Editing a minibinder against a Microvirga DUF6894 protein

The starting design was a 69-residue minibinder that laid its four strands across a DUF6894 domain-containing protein from Microvirga. All effects on binding described here came from predicted structures, and neither structures nor outcomes were measured in a lab.

The target, possibly one domain of the full protein: MPLFYFDVIEDEKVIRDDHGVEYPDLEAAESEAARSAAEIGHDRFTKGNAREITVQVKDENRYLLLTVSVVMTVRKTVRALA

The starting design: MIVPPEVRSNGRTMFIDFDLSLSPEERERQARETVRRLREEMGPSKVRILYRRDDAGDVVALYVLRLSQ

Structure prediction before any mutation:
Amino acid sequence: MPLFYFDVIEDEKVIRDDHGVEYPDLEAAESEAARSAAEIGHDRFTKGNAREITVQVKDENRYLLLTVSVVMTVRKTVRALA
Amino acid sequence: MIVPPEVRSNGRTMFIDFDLSLSPEERERQARETVRRLREEMGPSKVRILYRRDDAGDVVALYVLRLSQ
């Protein structure tokens, strides 16, 4: 099975995947990247530590194949109540 | 006194936060031991482990992603 690398970007901080994981095809790798992004985002967003998680899926030569991004947006439409 | 890392889970992902009051060297040692134990217990092909580091390059957490294969 082809080897894929899954680097994670939290806002602007890059977390490199030094190990990689084999998947049958890019569609399987994309599904894992999406789930990883969502699960990491849930943890980081609810702690207020990040607003965007991106997973970069790269081939065995570290060539970028696709990205999956999960973004939390907060819009404040009222002034403070005081 | 040494404080053990905190562990949280969400789905197939485990989050391990290290005690930032420990020296960077102690956090790195704990991280390496944790990774070694997890790979041994779960199987190296069954887990993807990422090091989250601060701006100085010092480890602050691990993301442990259990693979669905």

On one side, the binder met a target helix. Binder R8 formed a salt bridge with target D43, binder N10, R12 and T13 hydrogen-bonded to target E39, and binder F15 rested on target I40 and D43. On the other side, binder R48 and L50 covered a strand and loop surface around target F6, I15 and D17. Binder Y63 spanned the two regions.

Each mutant was compared with the baseline, meaning the best design up to that point. Edits always refer to binder positions.

The first mutant combined N10V, R52E and L65F. Should these be adopted, the prediction ran, the target would be held more tightly. R52 had put a positive charge beside target R44, whereas glutamate formed salt bridges with target R44 and K13. V10 gave up a hydrogen bond but stayed against the target helix, and the larger F65 reached target I40. The charge reversal was an appealing explanation, though no edit was tested alone. All three entered the baseline.

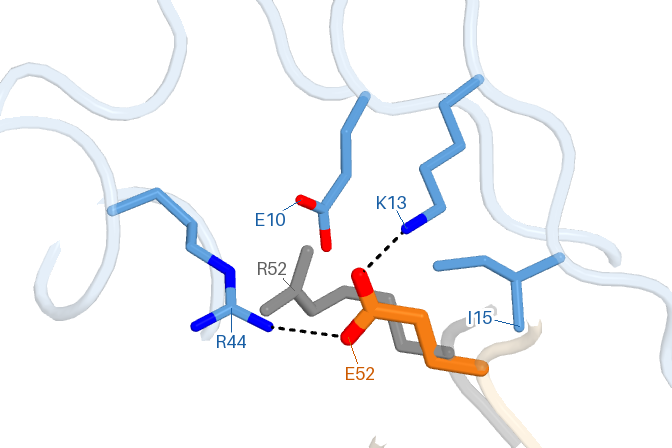
R52E beside target E10, K13, I15 and R44, with the old side chain in gray, the new one in orange and target residues in blue. Dashes in these pictures mark polar contacts in a single prediction; some don't hold up in repeat predictions, and the text doesn't count them.

In comparison to the baseline, the mutant carrying R53E showed a loss of predicted affinity. Both side chains, on the binder's third strand, only grazed target K13. Binder Y63 stopped leaning on target E10, but the contacts offered no clear cause. R53 stayed.

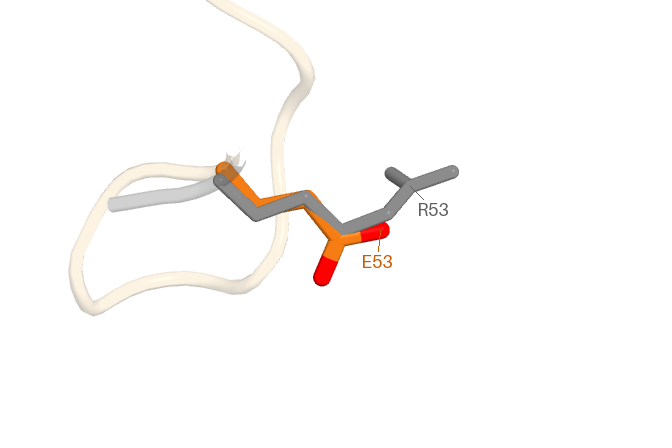
R53E, with no target residue near enough to draw.

Upon V10H, E52W and R66W, the complex was predicted to form far less readily. W52 spread over target V8, E10, I15, I40 and R44 but forfeited the glutamate's salt bridges. H10 still touched target E39 and H42, and W66 kept a backbone hydrogen bond to target R35, while binder R12 and T13 lost theirs to target E39. Extra bulk may have been a poor trade for polar pairing. The set was dropped.

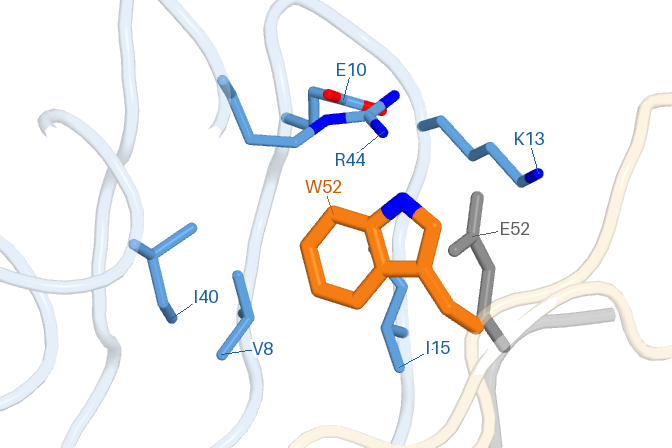
E52W among target V8, E10, K13, I15, I40 and R44.

The model suggested that F15R, R53F and Y63V together severely hindered recognition of the target. It could not place this mutant reliably, so there were no new contacts to read. The rings of binder F15 and Y63 had both covered target I40, and removing them plausibly stripped the interface of its hydrophobic center. None of these edits was kept.

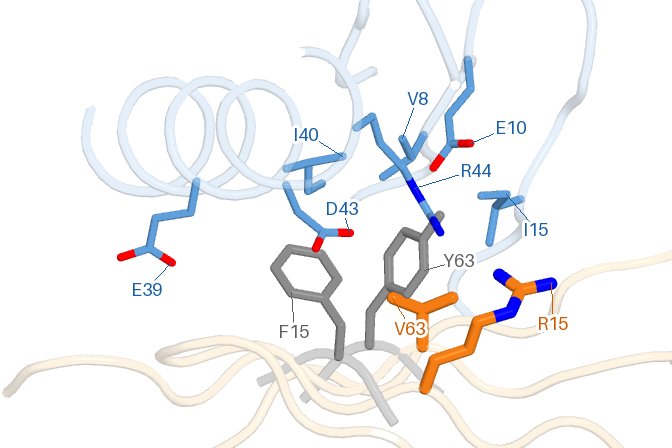
Y63V and F15R, with target residues including E10, I15, I40, D43 and R44.

Introduced into the binder's second strand, I16V improved the predicted affinity. Neither residue made lasting contact with the target, so the effect was presumably indirect. Next door, binder D17 gained a salt bridge to target R44, though it also neared target D43, and binder R48 paired with the target's own D17. A few other contacts lapsed. V16 joined the baseline.

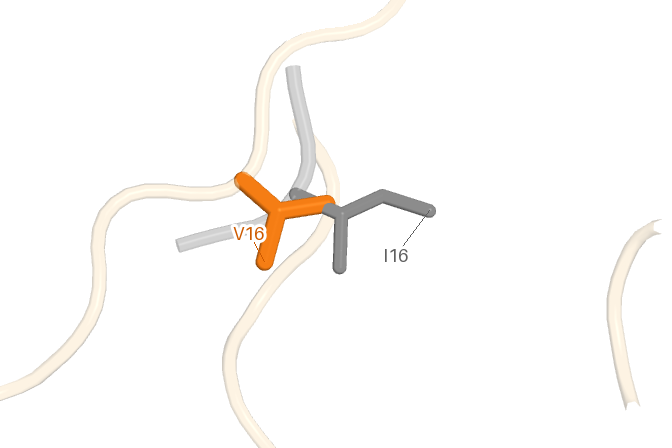
I16V, with no target residue in drawing range.

Under R53F, computed affinity held about steady. Position 53 gained a hydrogen bond to target K13, but through its backbone, which requires no particular side chain. The baseline was unchanged.

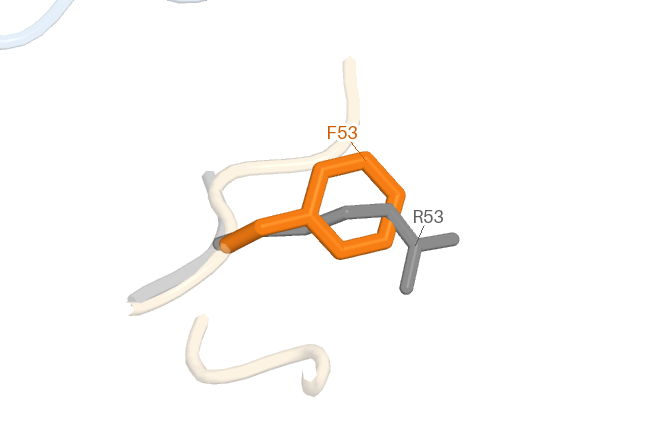
R53F, with no target residue close enough to show.

Were G11A, L50Y and D54E adopted, the target was expected to be held far more weakly. No trustworthy binding arrangement emerged. Binder G11 and D54 had scarcely met the target, while L50 had nestled against target V8, I15, R16 and D17. Tyrosine may have been too large there, or alanine may have strained the glycine's loop. The effects could not be separated, and all three edits were discarded.

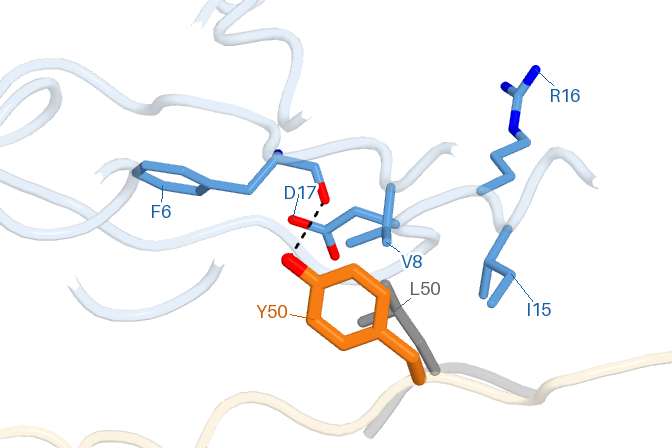
L50Y beside target F6, V8, I15, R16 and D17.

Compared with the baseline, the binder carrying R12D lost modelled affinity. This loop arginine had lain against target R35 despite their matching charges. Aspartate kept the backbone hydrogen bond to target E39, but lost the R35 contact and brought a negative charge up to E39, probably a poor exchange. The salt bridges gained with I16V also vanished. R12 was retained.

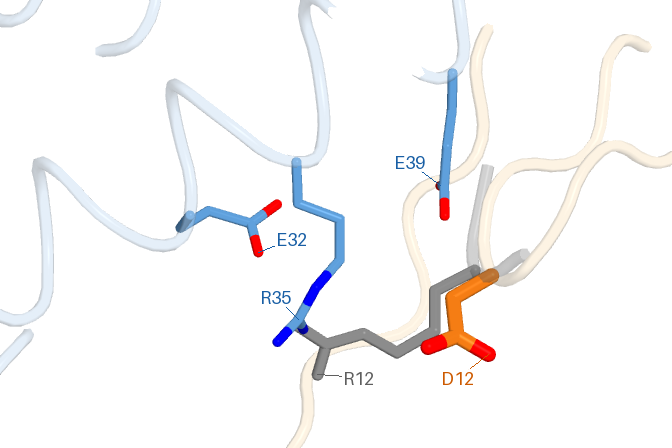
R12D near target E32, R35 and E39.

Upon R39Y, the complex was predicted to form more readily. This position lay on the binder's helix, where neither arginine nor tyrosine consistently touched the target, so the contacts did not explain the gain. Y39 was carried forward.

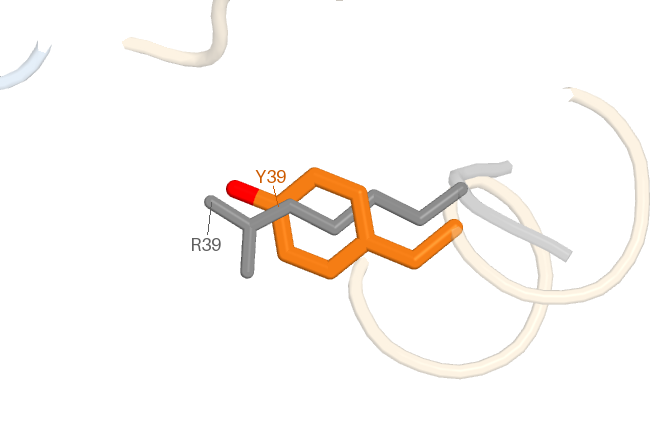
R39Y, with no target residue near enough to appear.

The model suggested that R48M greatly hindered recognition. From the third strand, arginine had pressed against target F6 and H19 and formed a salt bridge with target D17. Methionine touched only target V21. The site appeared to need a positive tip as well as a long side chain, and R48 remained.

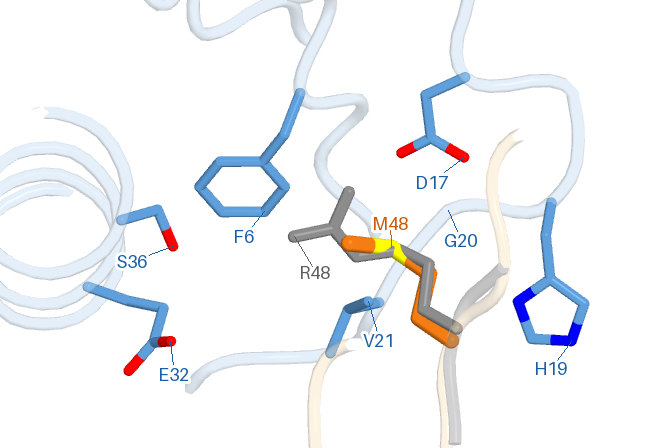
R48M, with target residues including F6, D17, H19 and V21.

Introduced into the current baseline, which now held V16 and Y39, R53E left predicted affinity roughly conserved. A backbone hydrogen bond to target K13 faded to a glancing contact, and the edit was not kept. Its earlier penalty may have depended on the surrounding design.

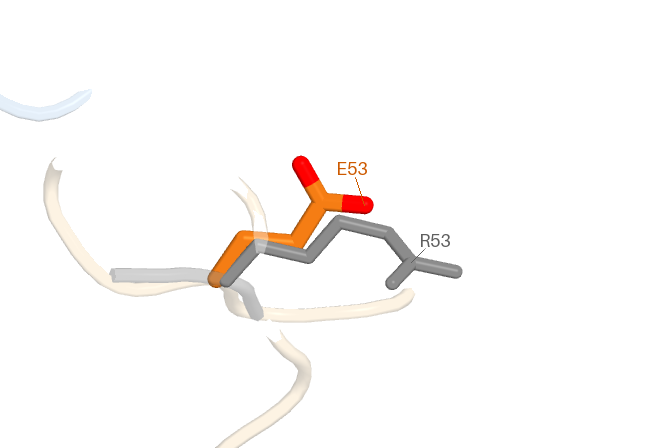
R53E, again with no target residue within drawing range.

Under Y51H, on the third strand, modelled affinity stayed about level. Either ring merely brushed target I15, which probably left little to gain or lose. The baseline kept Y51.

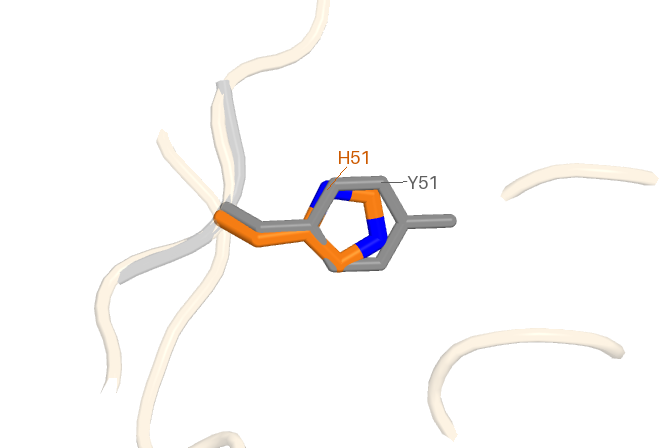
Y51H, with no target residue close enough to draw.

Should L67G be adopted, the model indicated, the target would be held about equally tightly. Glycine gave up the loop leucine's contact with target V21, while binder R48 gained a salt bridge to target E32. The lost contact was perhaps minor, or perhaps compensated. L67 stayed.

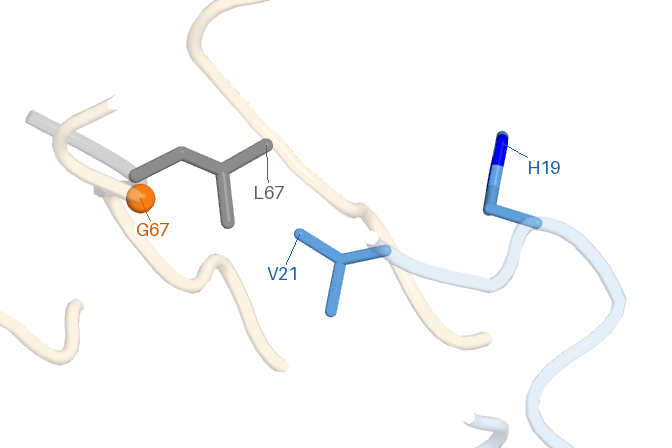
L67G beside target H19 and V21.

Relative to the baseline, the mutant carrying L50E showed a large loss of predicted affinity. Glutamate lost leucine's contact with target I15 and set a negative charge beside target D17, which no longer paired with binder R48. Repulsion and lost hydrophobic packing likely both contributed, and the edit was rejected.

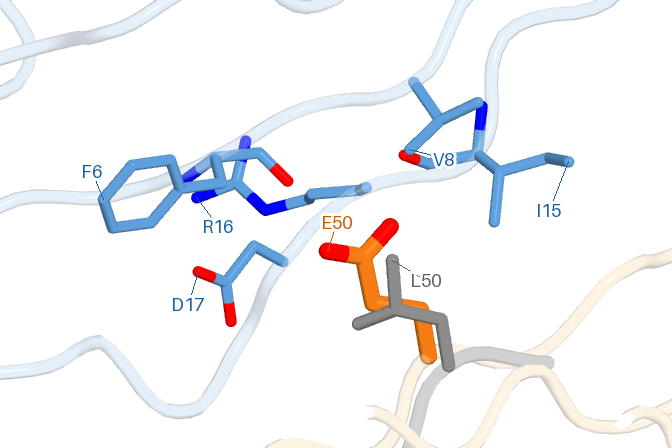
L50E among target F6, V8, I15, R16 and D17.

Upon Y63E, on the fourth strand, the modelled complex formed less readily. Tyrosine had hydrogen-bonded to target E10 and R44 while lying across target I15 and I40. Glutamate kept the I15 contact and found a salt bridge with target K13, but sat near the like-charged E10. The binder shifted, and its R8 lost the salt bridge to target D43, suggesting that the ring had helped seat it. Y63 was retained.

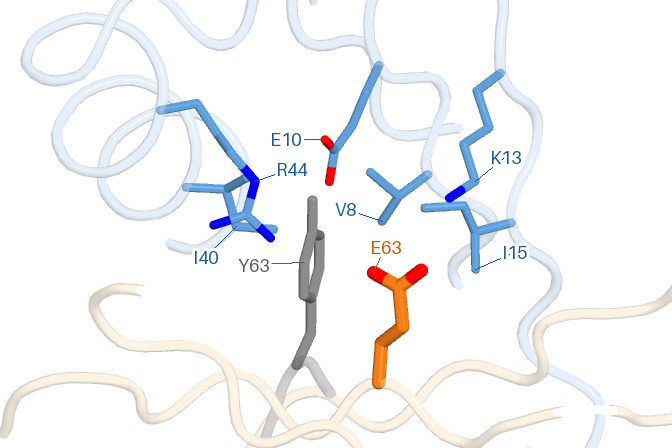
Y63E with target V8, E10, K13, I15, I40 and R44.

The model suggested that G11S, P44A and R48K together sharply hindered recognition, leaving the binder's position uncertain. Binder loop residues G11 and P44 had only skimmed target E39 and H19, respectively. Lysine kept the charge of R48 but lacked its broad, flat tip. That could have mattered, as could altered loop shapes. The baseline stood.

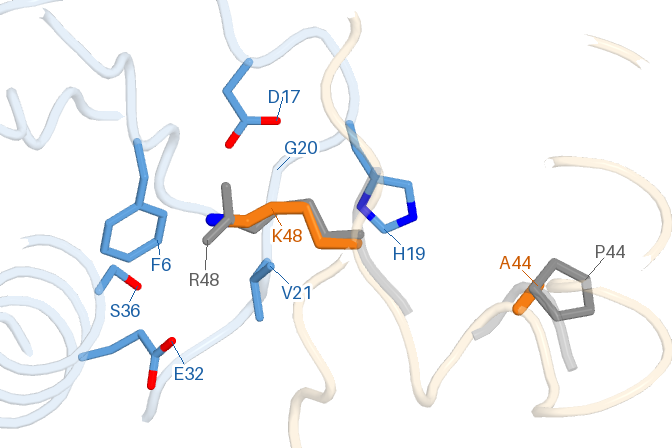
R48K and P44A, with target residues including F6, D17, H19 and E32.

Introduced together, V10N, R12K and F15R badly compromised predicted affinity, and no dependable complex was obtained. V10N restored the starting residue and R12K preserved a charge, while F15R put a charge where a ring had covered target I40. Both mutants containing F15R fared very poorly, making it a suspect, although it was never isolated. These edits were left out.

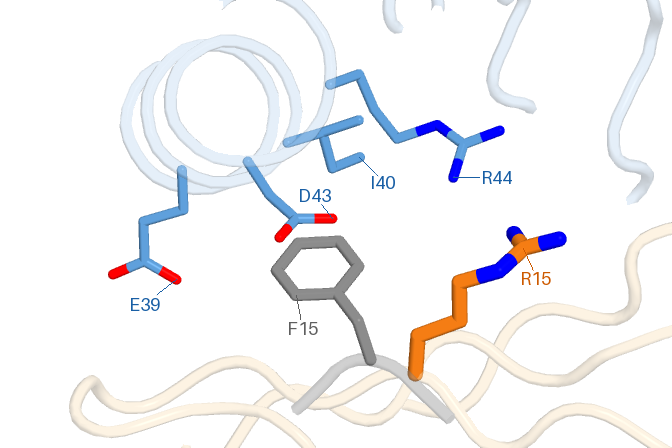
F15R beside target E39, I40, D43 and R44.

The best design overall was therefore the baseline established by R39Y, carrying N10V, I16V, R39Y, R52E and L65F. It was predicted to bind far better than the starting design, with a confidently modelled interface.

Its sequence: MIVPPEVRSVGRTMFVDFDLSLSPEERERQARETVRRLYEEMGPSKVRILYERDDAGDVVALYVFRLSQ

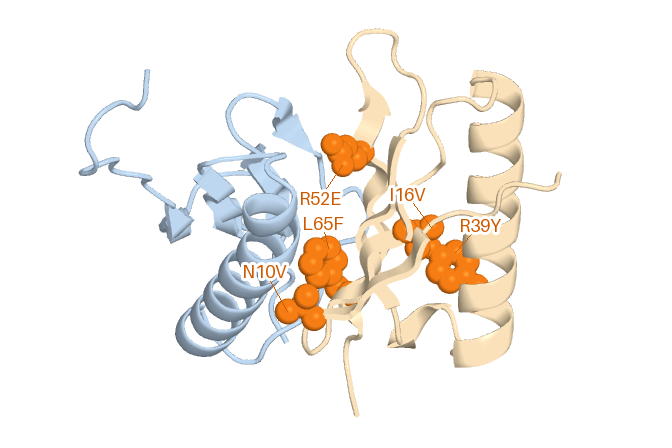
The whole final complex, with the target in pale blue, the binder in pale orange and side chains that differ from the start as orange spheres.

The predictions favored a hydrophobic center over target I15 and I40, ringed by complementary charges. Single edits gave the clearest support to arginine at binder position 48, against target F6, H19 and D17, and to nonpolar leucine at 50, beside target I15. They also favored tyrosine at 63, which combined packing with hydrogen bonds, and arginine over aspartate at 12. Evidence from combined edits, and thus less certain, pointed to phenylalanines at binder positions 15 and 65, valine at 10, and glutamate at 52 between target K13 and R44. Binder R8, T13 and D17 added polar contacts along the target helix but were never edited.

The predictions disfavored acidic side chains at binder positions 12, 50 and 63, where they met target E39, D17 and E10, as well as mutants that replaced R48 or removed the central rings. Binder positions 51 and 67 tolerated the edits tried, and 53 usually did. The predicted gains at 16 and 39 suggested that positions without steady target contact also deserved attention.